User: The target is a eukaryotic-type N-acetylglucosamine kinase from Alphaproteobacteria.

Target sequence: MSAATDLYLGVDGGGTGCRCRLETAQGEVLGSGIAGPASLRLGLDASLAAVMQAARGAMSEAGLGEDQFSRVRAGICLAGIGRKGMQEELAGWASPFARTVFESDGLAACLGAHSGEDGGIIIIGTGSIGLARVAGREIRIGGYGFPVGDEGSGADLGLAAIRVSLRAHDGREPQTRFTTDVLARFQGDPFEVIAWMDKAHATDYATLAPLVLRHADLGDSHARAIMQNGAALIDAMVRTLFEREVPRVALIGGLSSAMEAWLAPDVRRRLSTVRGDAIAGALSLVRGHHAAG

Starting minibinder: SRTVDEFIEEAERMIEEMKRNGADPDDIAELESFLEYLRENGADDDEFQDLLYEIQFFLGMGDFDRFREIYRRLRNR

The two are predicted to dock like this:
Amino acid sequence: MSAATDLYLGVDGGGTGCRCRLETAQGEVLGSGIAGPASLRLGLDASLAAVMQAARGAMSEAGLGEDQFSRVRAGICLAGIGRKGMQEELAGWASPFARTVFESDGLAACLGAHSGEDGGIIIIGTGSIGLARVAGREIRIGGYGFPVGDEGSGADLGLAAIRVSLRAHDGREPQTRFTTDVLARFQGDPFEVIAWMDKAHATDYATLAPLVLRHADLGDSHARAIMQNGAALIDAMVRTLFEREVPRVALIGGLSSAMEAWLAPDVRRRLSTVRGDAIAGALSLVRGHHAAG
Amino acid sequence: SRTVDEFIEEAERMIEEMKRNGADPDDIAELESFLEYLRENGADDDEFQDLLYEIQFFLGMGDFDRFREIYRRLRNR
């Protein structure tokens, strides 16, 4: 293997785990690493310990010792970085790397989708949010939280499924196989829905999204209407980013493929393909940054 | 609409990306087990199709804990 003087590490650290990838300047993958949760909500020391565990794993896979960290330029993207005082605490960390850049997980995903170029994303999963980076500025659309926000998301689809199924139960809407299947999750009893919702979170509502998707594919009029309404909300977010002169927009997240099929054709044709993941975005933070001299 | 074969093809692409990106080996192994199960046990009943849509959704979300839970239910029915 030819010797490269600089090595590049991209880290994506979130609430469920931490992943990283080590690359040469030419983009050759040397190793990867995983660790437990690295969200800054868990505390700075725990988060950075998970980062370093993943980083050590990637170095070991590359056949490199910890004495080689001084060759590494690290882009470290972590959930929770927007918390008060966090940038100051991170600036005080005695990093073993030659260069360290900390950023949010959202920016990493955005940069990854567009190979480090200006652009935006709509993230569609349990919740929904639009993010963009244009000329050094960040733009946010939506993402206010379920149930008042996260429109077009899995949680939103689940809420709509329950609402139409309760109307069908009362006779205000036709009963269908879809509405029956939704209420079957609650023993066919609206009072079980009421008891459940006192403790339910967005993720619990999102567990109903697969029923919506399946019954929409089967042609159920309620499920199709739910998908059409959700898609219109996502369509509006995409158009809003374009109106703010964001040059390219991609969809990401676990519901993105399913939702894309329901978007207006002119919006669909303008969407960019996703070119890389959040680790690629984290790597891009340090590939254009050189030591002075 | 989506067939079991189309899902298998998409999941195979997912496994290759996971291997390339250094995903957890246990998650890869479990997904490979699921593909083998689908090839041997593809079904057309509503319960199987509901569980398959759930698995597809949660794999797309990267929620392997939920995937394991639902796959276990599918195997045990």

Reply: Every structure and outcome here comes from computational prediction, and none has been tested experimentally.

User: The first variant is Arg2Lys + Asn21Glu. Binder Arg2, in a loop, has no lasting contact with the target, while Asn21, in helix 1, grazes the target's Arg19, Arg21, Ser32 and Asp277. How does it do?

Reply: It outperforms the starting design in silico and becomes the parent, the design on which further swaps are made. Lys2 stays out of the interface, and Glu21 lies near the target's Asp277, which shares its negative charge. These contacts don't explain the gain, and neither swap can be credited alone.

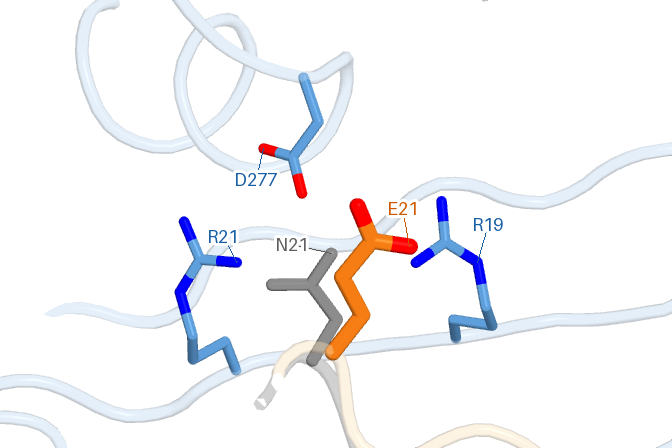
Asn21Glu beside target Arg19, Arg21 and Asp277, with the old side chain in gray, the new one in orange and target residues in blue. Here and below, any dashes link polar atoms that lie close in one sampled model; only those that persist from model to model count as bonds in the text.

User: What about Glu21Tyr + Phe57Asn? Binder Glu21 is near the target's Asp277, and Phe57, in helix 3, rests against the target's Ala206, Ala209, Pro210 and Leu255.

Reply: This variant ranks far lower, so the parent stays. The prediction no longer places the binder reliably, which leaves no new contacts to read. Those target residues form a nonpolar patch that a small, polar asparagine would probably cover poorly, but Tyr21 may share the blame.

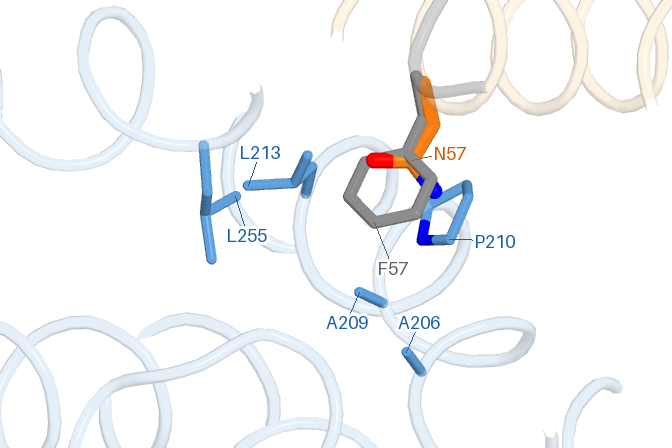
Phe57Asn, laid onto the parent's pose, with target Ala206, Ala209, Pro210, Leu213 and Leu255.

User: Next is Glu54Leu. Binder Glu54, in helix 3, forms a salt bridge with the target's Arg185 and leans on its Pro210.

Reply: The calculation strongly disfavors it and finds no dependable binding arrangement, so Glu54 is kept. Leucine could in principle lie against a proline, but it cannot pair with arginine. The likely cost is a lost salt bridge, with a greasy side chain left beside a charged group that needs a partner or water.

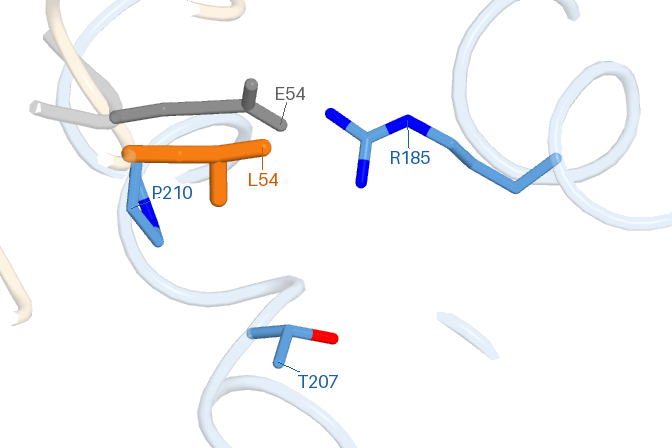
Glu54Leu with target Arg185, Thr207 and Pro210.

User: And Arg66Asn? Binder Arg66, in helix 4, only brushes the target's Thr207.

Reply: It underperforms the parent by a wide margin and is dropped. The binder's position on the target becomes uncertain. Such a light contact doesn't account for so large a loss, though the target's Asp204 is nearby, and a long, positive side chain may suit that neighborhood better than a short, neutral one.

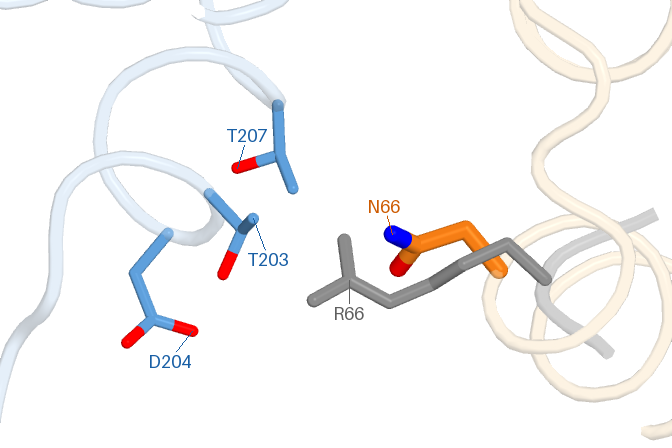
Arg66Asn with target Thr203, Asp204 and Thr207.

User: Suppose the variant is Glu54Ser + Arg66Asn, replacing both the partner of the target's Arg185 and the residue that brushes its Thr207.

Reply: That is expected to reduce affinity, and the parent is unchanged. Ser54 still touches the target's Pro210 but makes no salt bridge, and Asn66 has no persistent contact. The missing charge pair plausibly contributes. The loss is smaller than with Arg66Asn alone, which the contacts don't explain, so the severity of that earlier result deserves some caution.

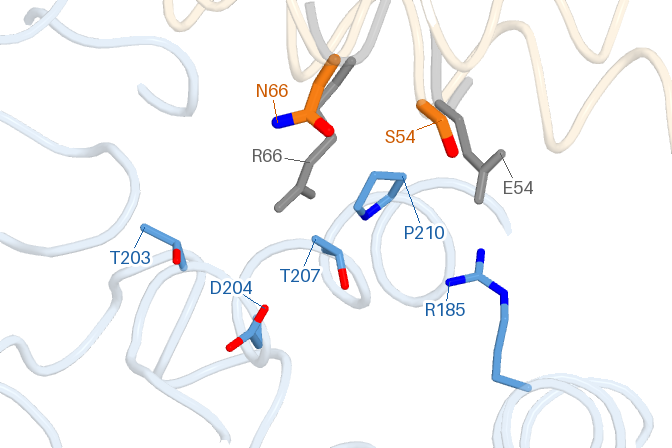
Glu54Ser + Arg66Asn with target Arg185, Thr203, Asp204, Thr207 and Pro210.

User: How does Gln49Met fare? Binder Gln49, in helix 3, lies against the target's Arg214.

Reply: The calculation favors it, and this variant is the new parent. Met49 lies against the same arginine. An arginine has a hydrocarbon stretch leading to its charged tip, and a flexible, nonpolar methionine may fit along it better than a glutamine does, without taking a polar amide away from water.

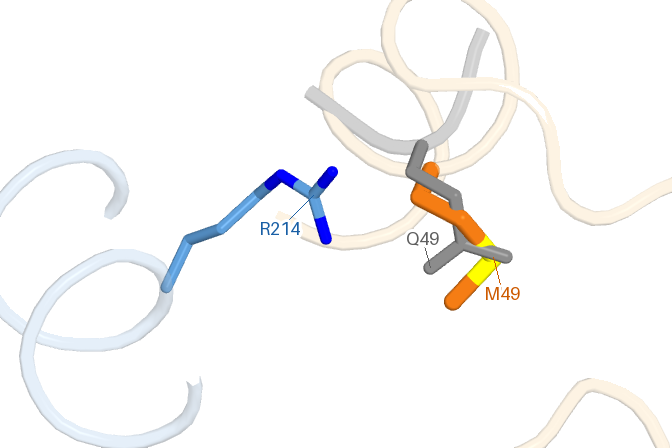
Gln49Met with target Arg214.

User: Now Asp46Gly + Tyr53Pro, both in helix 3. Binder Asp46 has a salt bridge to the target's Arg214. Tyr53 nestles against the target's Leu213, Arg214 and Asp217, and hydrogen-bonds to that aspartate.

Reply: The pair ranks far below the parent and is discarded. No trustworthy pose emerges. The swaps remove a charge pair, an aromatic ring and a hydrogen-bonding hydroxyl all at once. Glycine also tends to loosen a helix and proline to kink it, so helix 3 itself may suffer, but these effects can't be separated here.

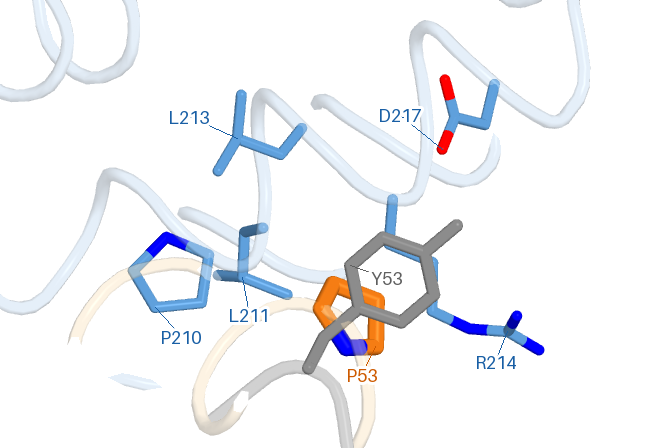
Tyr53Pro, laid onto the parent's pose, with target Pro210, Leu211, Leu213, Arg214 and Asp217.

User: What happens with Asp5Ala + Leu59Ile? Neither binder residue, in helices 1 and 3 respectively, keeps in contact with the target.

Reply: It ranks about level with the parent and isn't adopted. Ala5 and Ile59 also stay clear of the target, which probably explains the indifference. Elsewhere a hydrogen bond involving backbone appears between binder Glu21 and target Arg19, without any evident benefit.

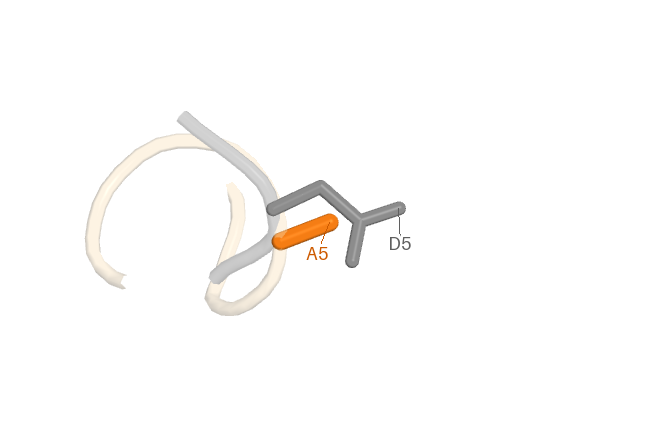
Asp5Ala, with no target residue near enough to be drawn.

User: Consider Arg20Tyr + Glu54Leu. Binder Arg20, in helix 1, has no regular target contact, and Glu54 still meets the target's Arg185 and Pro210.

Reply: This one underperforms badly in silico, and the parent stands. Again the binder has no well-defined placement. Glu54Leu did the same by itself in an earlier parent, so it is the likelier cause, and Tyr20 does not make up for it.

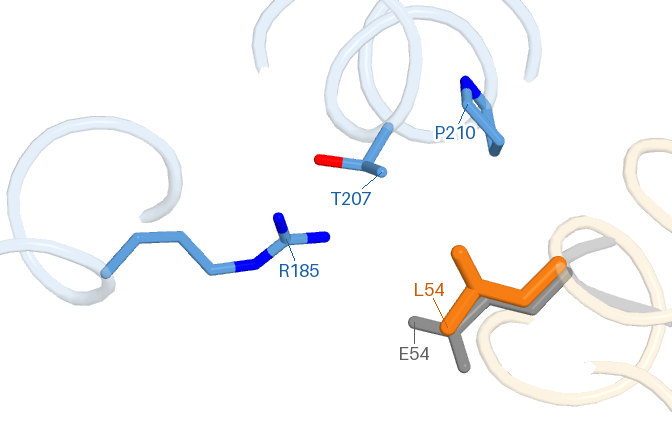
Glu54Leu with target Arg185, Thr207 and Pro210.

User: Then Asp50Thr. Binder Asp50, in helix 3, makes a salt bridge with the target's Arg214.

Reply: The swap is expected to enhance affinity, and it is carried forward. Thr50 hydrogen-bonds to the same arginine. Since binder Asp46 already offers Arg214 a negative charge, a second acid may add little, while a neutral hydroxyl keeps a polar link and probably costs less to withdraw from water. A salt bridge is not automatically the best contact available.

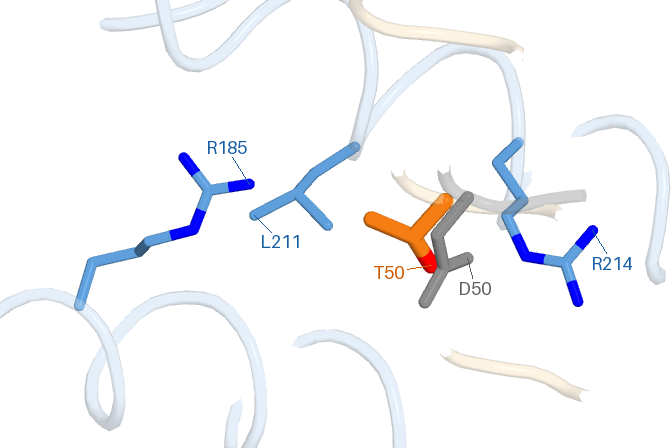
Asp50Thr with target Arg185, Leu211 and Arg214.

User: What of Leu31Val + Gly60Ala? Binder Leu31, in helix 2, makes no sustained target contact, and Gly60, in helix 3, just reaches the target's Gly254.

Reply: Together they rank higher, and both pass into the parent. Val31 remains out of the interface, Ala60 settles against the target's Gly254, and binder Arg66 gains a salt bridge with the target's Asp204. The added methyl may fill a small gap by that loop glycine, and alanine generally steadies a helix better than glycine does. Still, neither swap is tested alone, so the credit can't be assigned.

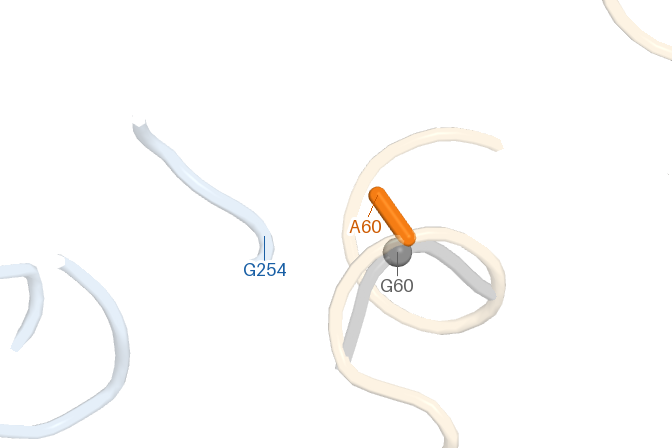
Gly60Ala with target Gly254.

User: How about Glu21Arg? Binder Glu21 now touches the target's Asp277, acid against acid.

Reply: The calculation has no real preference, so Glu21 stays. The binder's new arginine lies close to the target's Arg19, exchanging one like-charge neighbor for another. This part of the target carries both charges, which may be why reversing the binder's charge gains nothing.

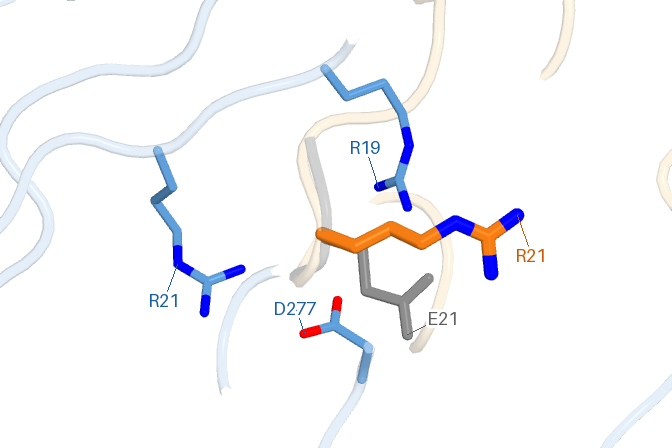
Glu21Arg with target Arg19, Arg21 and Asp277.

User: And Phe64Tyr? Binder Phe64, in helix 4, has no consistent contact with the target.

Reply: Predicted affinity is essentially unchanged, and the parent keeps its phenylalanine. Tyr64 doesn't engage the target either. The ring is preserved, and the added hydroxyl apparently finds no partner across the interface.

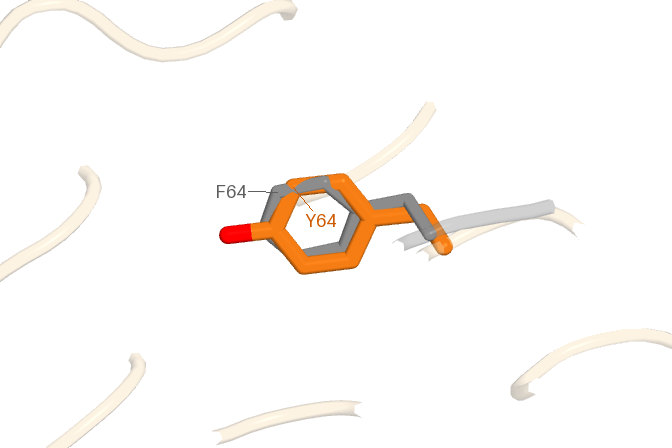
Phe64Tyr, with no target residue within drawing range.

User: What does Phe57Tyr do? In the current parent, binder Phe57 covers the target's Ala206, Ala209 and Pro210.

Reply: It performs on a par with the parent in silico and is not taken up. Tyr57 rests on the target's Ala209, Pro210 and Leu255 and hydrogen-bonds to the backbone of its Ala206. The shared six-membered ring probably does most of the work, and the new bond may only repay the hydroxyl's loss of water.

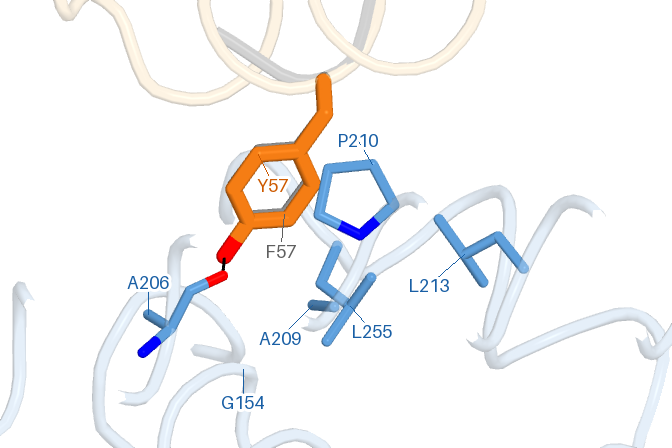
Phe57Tyr with target Gly154, Ala206, Ala209, Pro210, Leu213 and Leu255.

User: Take Glu21His, again replacing the binder glutamate that touches the target's Asp277.

Reply: The ranking hardly moves, and Glu21 is retained. His21 lies against the target's Asp277 and hydrogen-bonds to it, which looks like a better match but brings no predicted gain. With glutamate, arginine and histidine all comparable, this position seems to contribute little through any particular pairing.

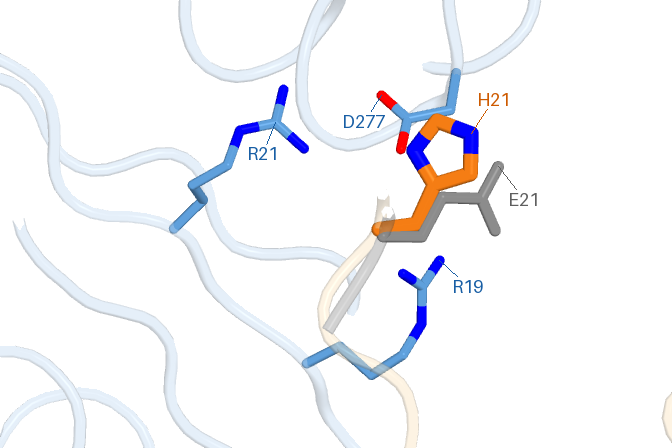
Glu21His with target Arg19, Arg21 and Asp277.

User: And Phe57His, changing the binder ring that sits over the target's Ala206, Ala209 and Pro210?

Reply: It is heavily disfavored by the calculation, so Phe57 remains. His57 holds on to the target's Pro210 but loses both alanines. Histidine's ring is smaller and more polar, and it likely covers this nonpolar patch poorly. That fits the tolerance for tyrosine and the large loss in the variant containing Asn57.

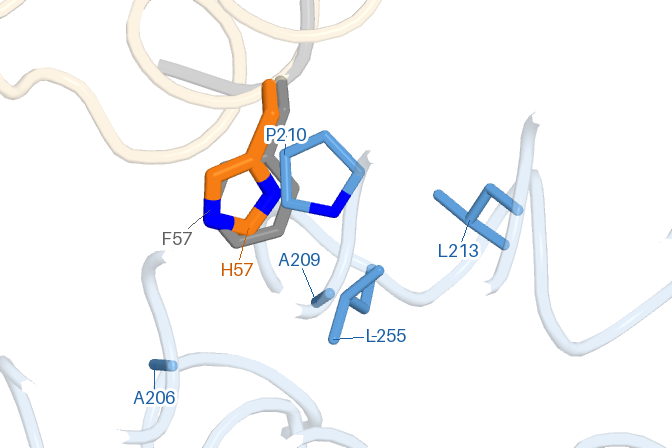
Phe57His with target Ala206, Ala209, Pro210, Leu213 and Leu255.

User: Which design is best overall?

Reply: The one carrying Arg2Lys + Asn21Glu + Leu31Val + Gln49Met + Asp50Thr + Gly60Ala. It ranks far higher than the starting design, and its interface is predicted with confidence.

Its sequence: SKTVDEFIEEAERMIEEMKREGADPDDIAEVESFLEYLRENGADDDEFMTLLYEIQFFLAMGDFDRFREIYRRLRNR

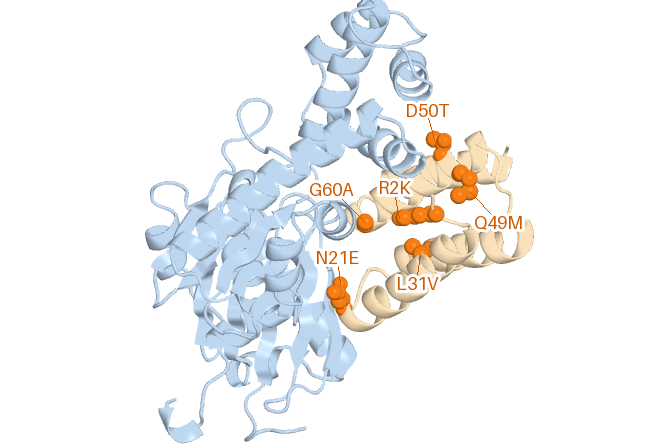
The whole final complex, with the target in pale blue, the binder in pale orange and the side chains that differ from the start as orange spheres.

User: So what does this target want from a binder?

Reply: The predictions favor an interface carried by binder helix 3, laid mainly against the target's helical surface from Ala206 to Asp217. Binder position 57 wants a large, mostly nonpolar ring, phenylalanine or tyrosine, over the target's Ala209 and Pro210. Position 54 does best with glutamate, paired with the target's Arg185. Around the target's Arg214, the preferred mix is a nonpolar methionine at binder position 49 and a neutral, hydrogen-bonding threonine at 50. Binder Asp46 adds a salt bridge there and Tyr53 bonds to the target's Asp217, though these two are only ever changed together.

Toward the edges, the calculation supports arginine at binder position 66, near the target's Asp204, and alanine at 60, against its Gly254, although the alanine's gain comes jointly with Val31. Other contacts are present but untested: binder Phe58 with target Thr207, binder Met61 with target Gly125, Thr126 and Gly254, and binder Asp24 with target Ile34. Binder position 21 accepts several polar side chains, and the swaps at 5, 59 and 64 make little difference.

The predictions argue against smaller, polar side chains at binder position 57, giving up the acid at 54, asparagine at 66, and putting glycine and proline in place of helix 3's contact residues.